Engineer: The target is a four helix bundle protein from Verrucomicrobiota, with this sequence: MPFSHEKLIVYQKSIHFVGWTKELLDSLPSGSYNIRNQFERASMSIPLNIAEGNGKFSDKDRCRFFQVAHGSALECAACLDVLVAQKYKEADQVKSGKDLLTEIVNLIYGLLKRFDSFLVSEEQNSYGYEEGDYEED

The starting design is a minibinder of 75 residues: MSDEEIIKQVVKGFSLLLYYAKKNQPDLLEMVKEKMYESQKKEVKGLSDEEIEEIGDKLLEKELKKIKKEMKENQ

The predicted pose of the binder on its target:
């Protein structure tokens, strides 16, 4: 069974990003323990939550895990901004990681688009009824 | 849904990530496998932890062979 293009690319890029973050963090001084731990956790959360979502039968569960992965990618971007703001890194040292995160965020958004009816349904869910998924072209 | 089908679905969800971890970041392989087992154990009711891991490992081996073949054919 062939894999979707988006799933192949998001895993490849997210694993590449995790490797990149490890190399980036190896050069930090020992006093940066808190940001190091937060960044390491957030970076692994991206591919792990996509994998967990892909293993669910329910579209609601898939959407929830993909949303966590999306939030984790944004958290990683914030961690890079903090490293620059705290003078641990220069902007050009984090640029390639931010470029990867932009691609990852766009790919996760592509996965999330098939669940657009859940996003609308959750916003309007005052009656305890949910509409099913709708087809996207 | 049977316990074995749940294990299989979780394996399918993690298999591509495990493939890329093994190839590009092998130091992460055990952590990703442990997360897969955690996901299975949360949902499987009628099997021991050892049975879940044994069935999952067999299904993962099959799935990884499929992925490796597909990657070579697309190469």
């Amino acid at each position: 069974m062939p894999f979707s293009h988006e799933k192949l690319i998001v895993y490849q890029k997210s694993i590449h990003f995790v490797g990149w973050t490890k190399e980036l963090l190896d050069s930090l001084p020992s006093g940066s323990y808190n940001i190091r731990n937060q960044f390491e956790r957030a970076s692994m959360s991206i591919p792990l939550n996509i994998a967990e979502g892909n293993g669910k039968f329910s579209d609601k569960d898939r959407c929830r895990f993909f949303q966590v992965a999306h939030g984790s990618a944004l958290e990683c971007a914030a961690c890079l901004d903090v490293l620059v703001a705290q003078k641990y890194k220069e902007a050009d040292q984090v640029k390639s990681g931010k470029d990867l995160l932009t691609e990852i965020v766009n790919l996760i958004y592509g996965l999330l688009k098939r669940f657009d009816s859940f996003l609308v349904s959750e916003e309007q869910n005052s009656y305890g009824y949910e509409e099913g998924d709708y087809e996207e072209d | 849904m049977s316990d074995e089908e749940i294990i299989k679905q979780v394996v399918k969800g993690f298999s591509l990530l495990l493939y890329y971890a093994k190839k590009n970041q092998p130091d992460l392989l055990e952590m990703v496998k442990e997360k897969m087992y955690e996901s299975q154990k949360k949902e499987v009711k009628g099997l021991s932890d050892e049975e879940i891991e044994e069935i999952g490992d067999k299904l993962l081996e099959k799935e990884l062979k499929k992925i490796k073949k597909e990657m070579k054919e697309n190469q």

Where do the two meet?

Analyst: All structures and binding outcomes here are computed predictions, not measurements. The binder's first helix lies across target Y11, I15, P47, L48 and A51, and reaches G55 and F57. Its second helix covers target M44 and L48, with polar contacts to K22, E52 and K56. Its third helix meets target F3.

Engineer: What happens with V10D and L17A, both in the first helix?

Analyst: The pair is predicted to destabilize the complex severely, so the starting design stays. Binder V10 only grazes target G55, but L17 nestles among target Y11, I15, P47, L48 and A51. The mutant cannot be placed reliably. Alanine probably leaves that hydrophobic patch underfilled, and aspartate may weaken the helix, though their effects cannot be separated.

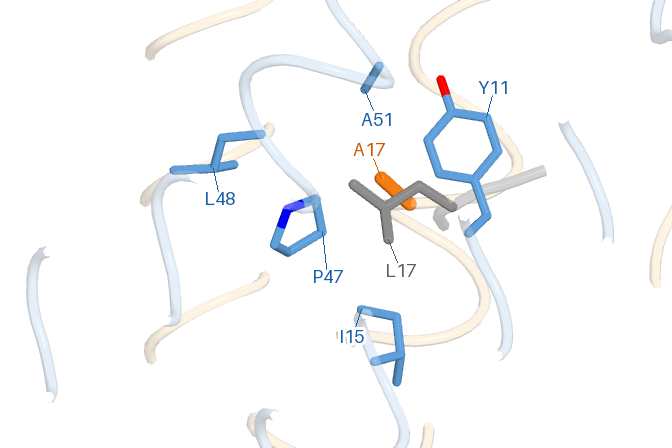
Binder mutation L17A is shown with the old side chain in gray, the new one in orange, and target Y11, I15, P47, L48 and A51 in blue. The close-ups each come from a single predicted structure, whose polar contacts are dashed; the text follows the consensus of the predictions, so the two can differ.

Engineer: What about Q75E, at the binder's C-terminus?

Analyst: It is predicted to stabilize the complex, and this becomes the best design so far. Neither glutamine nor glutamate keeps a lasting contact with the target from this position, so the contacts do not explain the gain.

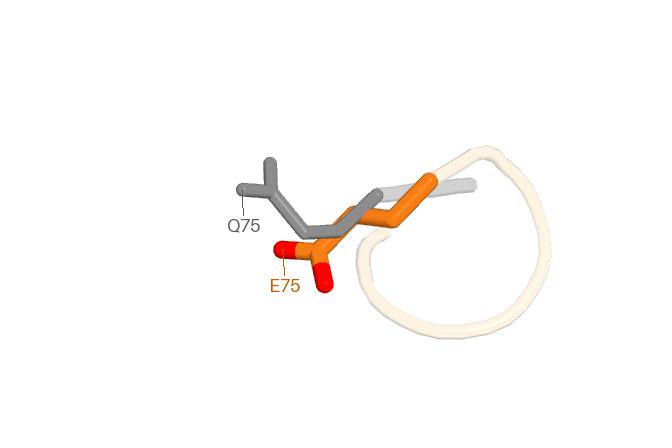
Binder mutation Q75E is shown, with no target residue near enough to draw.

Engineer: With Q75E in place, how does E43V in the second helix fare?

Analyst: Strong destabilization is predicted, and the mutation is dropped. Binder E43 forms a salt bridge with target K56, whereas the valine design has no dependable placement. Valine cannot pair with lysine's charge, and its branching near the backbone suits a helix poorly. Either could contribute.

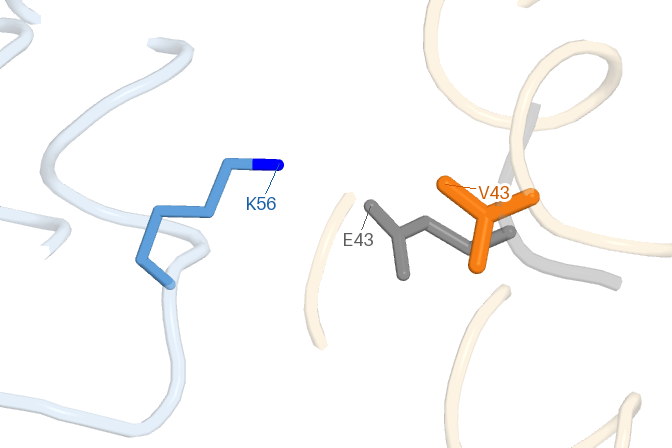
Binder mutation E43V appears beside target K56.

Engineer: And I6L, early in the first helix?

Analyst: Predicted stability is about the same, so I6 stays. The isoleucine has no persistent partner, while leucine rests against target F57. An extra hydrophobic contact at this edge of the site apparently adds little.

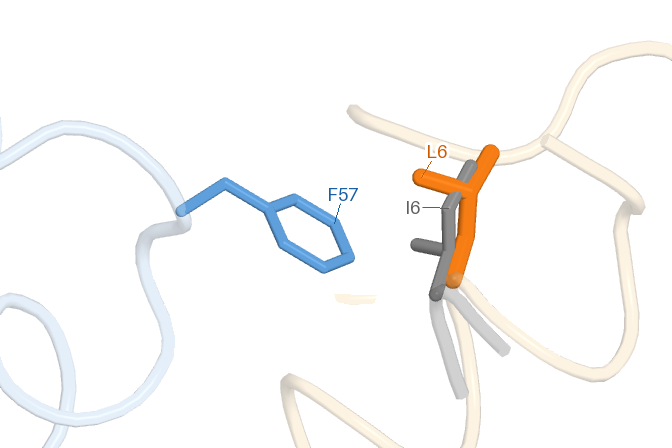
Binder mutation I6L is drawn with target F57.

Engineer: What does A21S do, further along that helix?

Analyst: It is predicted to leave the complex about as stable as before, and is not kept. Alanine and serine both just brush target I15. Exchanging small side chains probably matters little where contact is so light.

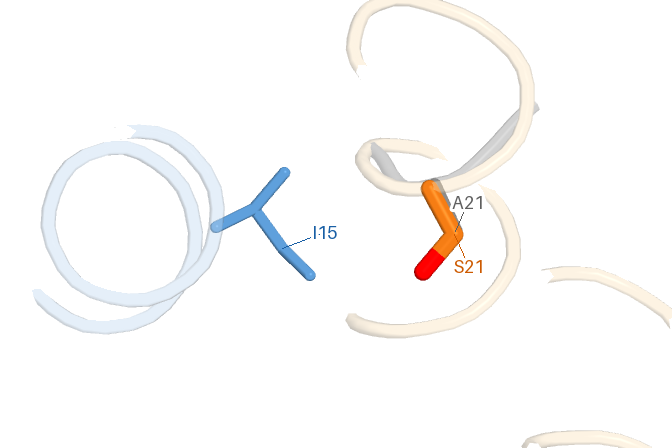
Binder mutation A21S is shown near target I15.

Engineer: How about Q9K in the first helix with S39E in the second?

Analyst: Together they are predicted to destabilize the complex greatly, and neither is retained. Binder Q9 lies against target G55 and F57, and binder S39 hydrogen bonds to target E52. The new design's position is uncertain. Placing glutamate beside E52 could turn a hydrogen bond into repulsion, although the lysine may share the blame.

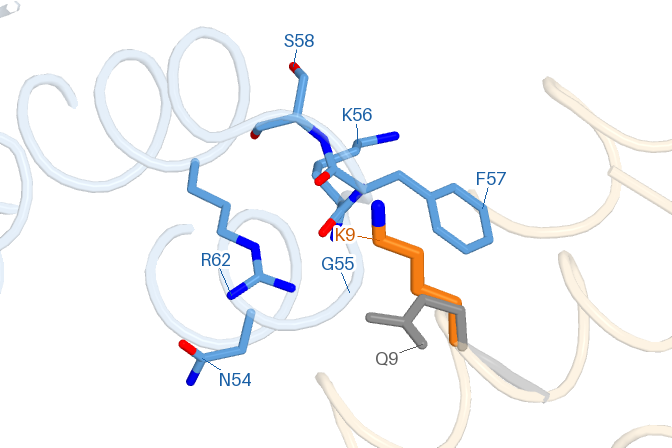
Binder mutation Q9K is laid onto the earlier design's pose, near target N54, G55, K56, F57 and R62.

Engineer: What comes of F14M alone, in the first helix?

Analyst: The complex is predicted to be far less stable, so F14 remains. Its ring sits against target A51 and E52, and with methionine no reliable arrangement emerges. Methionine is hydrophobic too, which suggests that this surface needs the flat, rigid shape of the ring.

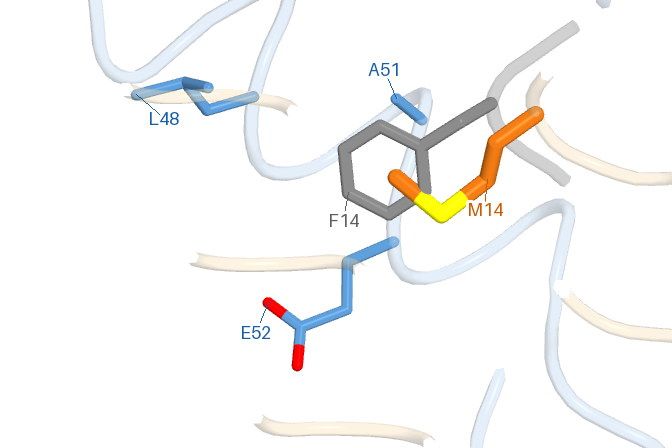
Binder mutation F14M appears with target L48, A51 and E52.

Engineer: What about N24E, at the end of the first helix, with E43D?

Analyst: This pair is predicted to stabilize the complex, and both join Q75E in the best design so far. Binder N24 skims target I15, while E24 lightly reaches target Q12, I15 and H16. Binder D43 preserves the salt bridge to target K56. Either mutation could supply the gain, but the contrast with valine suggests that charge matters more than length at position 43.

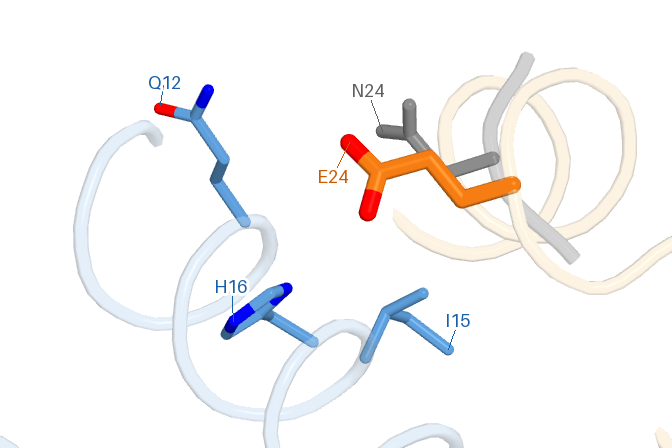
Binder mutation N24E is drawn with target Q12, I15 and H16.

Engineer: From there, how do D27N and L28S in the second helix fare?

Analyst: They are predicted to destabilize the complex sharply and are set aside. Binder D27 has a faint contact with target K22, which asparagine loses. Binder L28 presses against target M44, whereas serine only grazes V18 and M44. Elsewhere, binder L16 gains contact with target L8, and binder K35 forms a salt bridge with target E52. The lost hydrophobic cover, the lost charge or both seem to outweigh those additions.

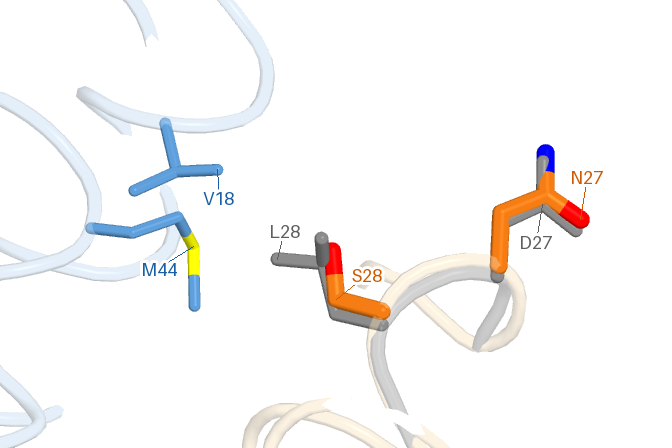
Binder mutations L28S and D27N are shown with target V18 and M44, with the old binder laid onto the new pose.

Engineer: And the neighboring mutations G13I and F14T?

Analyst: A large destabilization is predicted, leaving the best design so far unchanged. The backbone of binder G13 hydrogen bonds to target Y11, and binder F14 covers target A51 and E52. The mutant has no trustworthy placement. Isoleucine may crowd a spot where glycine lets the helix approach closely, but losing the ring could be enough, as F14M suggests.

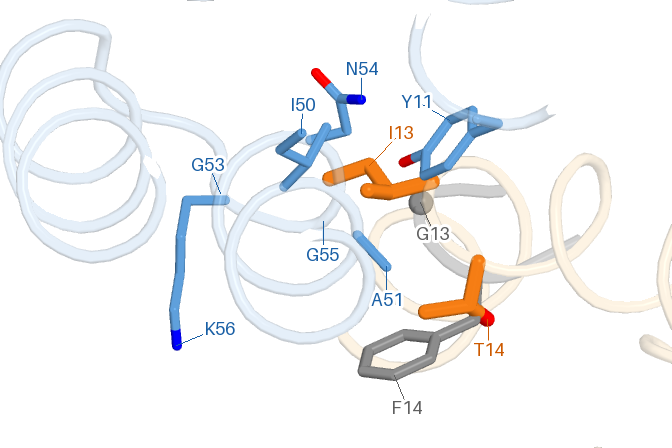
Binder mutations G13I and F14T are laid onto the earlier design's pose, near target Y11, A51, N54 and G55.

Engineer: What happens when I6F accompanies F14I?

Analyst: These are predicted to destabilize the complex heavily, and both are discarded. Binder I6 only brushes target F57 beforehand, while F14 still rests on target A51 and E52. The new contacts cannot be assigned with confidence. I6F is not isolated here, but every design replacing F14 has fared much worse, which points to the ring again.

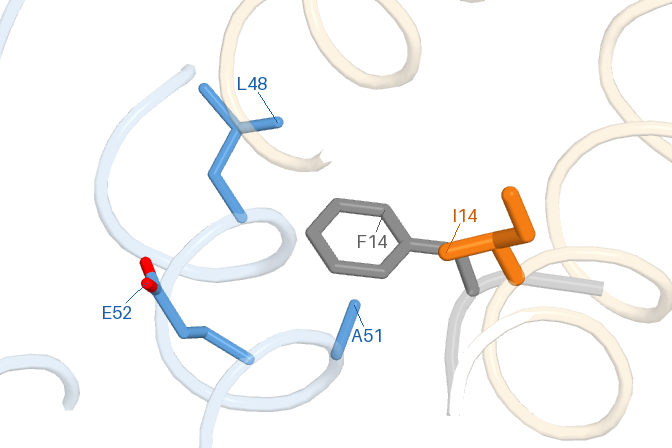
Binder mutation F14I is laid onto the earlier design's pose, beside target L48, A51 and E52.

Engineer: How about Y20F in the first helix, together with S39Q?

Analyst: Little change in stability is predicted, so neither is adopted. Both rings at binder position 20 contact target L8, Y11, Q12 and I15, suggesting that the hydroxyl is dispensable. Binder S39 hydrogen bonds to target E52, and glutamine lies against that residue and bonds to its backbone. Both replacements seem to preserve the original roles, though opposing effects could cancel.

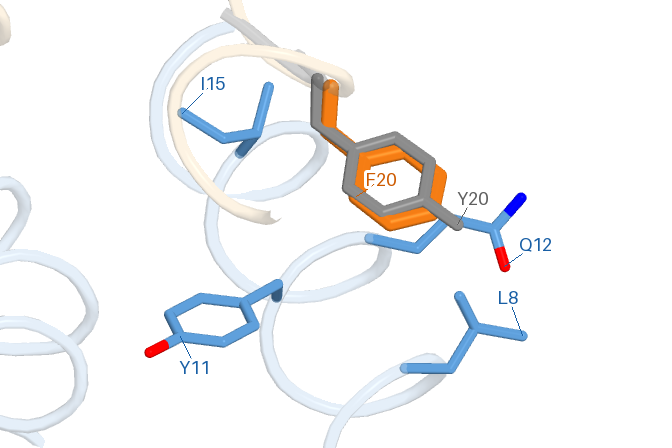
Binder mutation Y20F appears among target L8, Y11, Q12 and I15.

Engineer: What do G13W and Y20E do?

Analyst: The prediction is a greatly destabilized complex, so both original residues stay. Binder G13 bonds through its backbone to target Y11, and binder Y20 spans target L8, Y11, Q12 and I15. Where the mutant sits is unresolved. Tryptophan probably lacks room, and glutamate would put a charge where a ring covers partly hydrophobic surface. Either might be responsible.

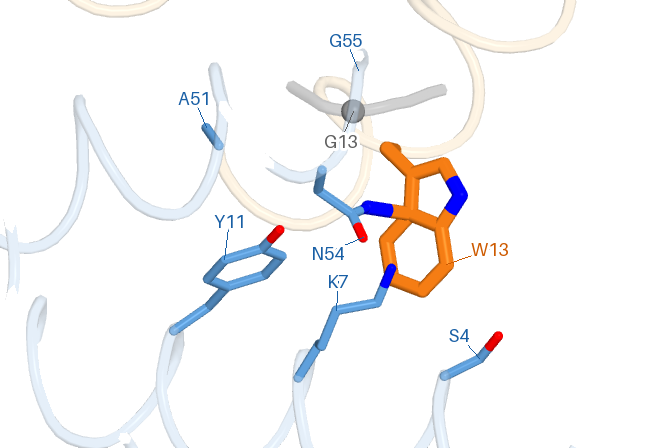
Binder mutation G13W is shown with target S4, K7, Y11, A51, N54 and G55.

Engineer: And two arginines, Q9R and S39R?

Analyst: They are predicted to destabilize the complex substantially and are not carried forward. Binder Q9 hydrogen bonds to the backbone of target N54 and contacts G55 and F57. Arginine keeps F57 and bonds to the backbone of target K56, but comes close to the positive charge of target R62. Binder R39 replaces the hydrogen bond to target E52 with a salt bridge, and binder L16 gains target L8. Repulsion from R62 would fit both this design and the one with Q9K, although both also change position 39.

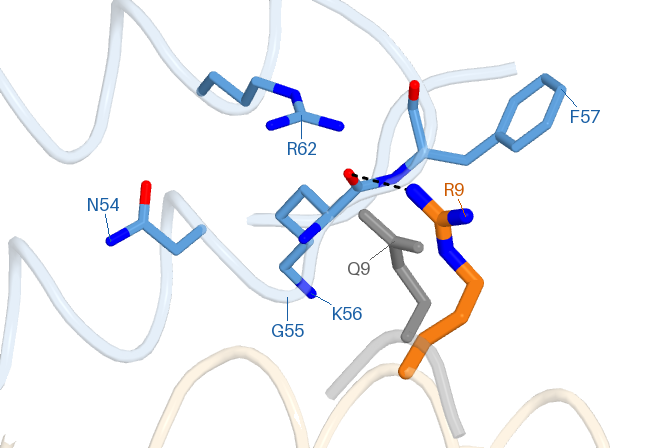
Binder mutation Q9R is drawn with target N54, G55, K56, F57 and R62.

Engineer: What about L16G in the first helix with L28M in the second?

Analyst: The combination is predicted to stabilize the complex, making it the best design so far. Binder L16 contacts target F3 and Y11, while glycine only skims those and L8. Binder M28, however, reaches target I15 and V18 as well as M44, which leucine already covers. Binder Q25 also gains a hydrogen bond to target K22. The longer, flexible methionine plausibly fills this patch better, but neither mutation can be credited alone.

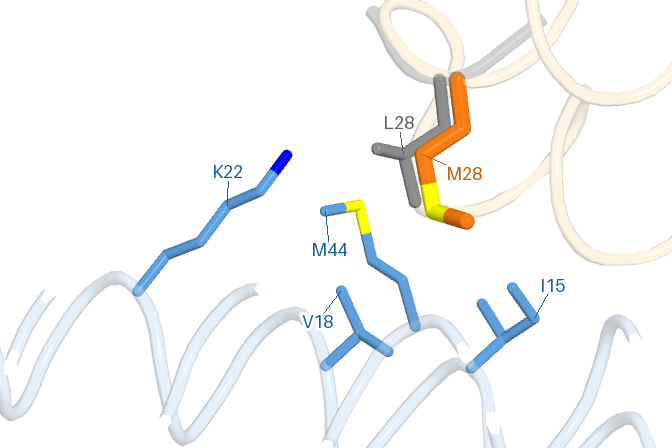
Binder mutation L28M appears with target I15, V18, K22 and M44.

Engineer: On that design, how does L17F fare?

Analyst: It is predicted to destabilize the complex, so L17 stays. Phenylalanine meets the same target residues as leucine, namely Y11, I15, P47, L48 and A51, but binder M28 loses its contact with target I15. The larger ring may overfill the space and disturb its neighbor's packing.

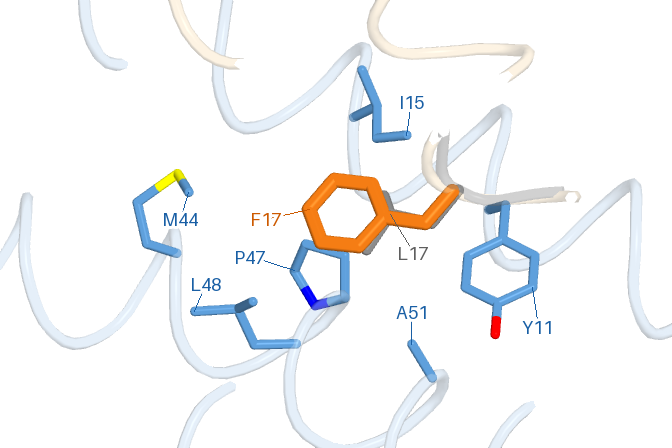
Binder mutation L17F is shown among target Y11, I15, M44, P47, L48 and A51.

Engineer: Which design is best overall?

Analyst: The one carrying L16G, N24E, L28M, E43D and Q75E. It is predicted to form a far more stable complex than the starting design, with a confidently modelled interface. Its sequence is: MSDEEIIKQVVKGFSGLLYYAKKEQPDMLEMVKEKMYESQKKDVKGLSDEEIEEIGDKLLEKELKKIKKEMKENE

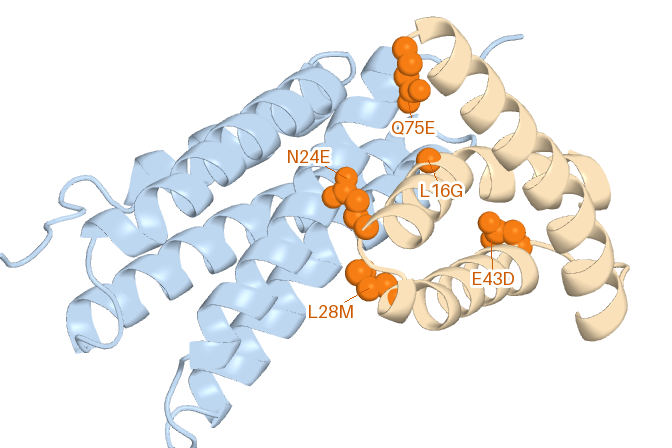
The whole final complex is shown with the target in pale blue, the binder in pale orange, and side chains that differ from the start as orange spheres.

Engineer: So what does this target want from a binder?

Analyst: The predictions favor a closely fitted hydrophobic center. On the binder's first helix, that means leucine at 17 among target Y11, I15, P47, L48 and A51, phenylalanine at 14 against target A51 and E52, and an aromatic ring at 20. Glycine at 13 appears to let the backbone approach target Y11. On the second helix, they favor a hydrophobic residue at 28, with methionine reaching target I15, V18 and M44. Binder M31, V32 and K35 cover target L48, and binder I67 and E70 meet target F3, though no mutation probes these.

Around that center, the predictions favor an acidic residue at binder position 43 for target K56, a neutral hydrogen bonding residue at 39 for target E52, and glutamine at 9. They argue against removing the ring at 14, enlarging 17 or putting valine at 43. With less certainty, because the mutations come in pairs, they also disfavor shrinking 17 or 28, bulk at 13, positive charge at 9, and charge at 20 or 39.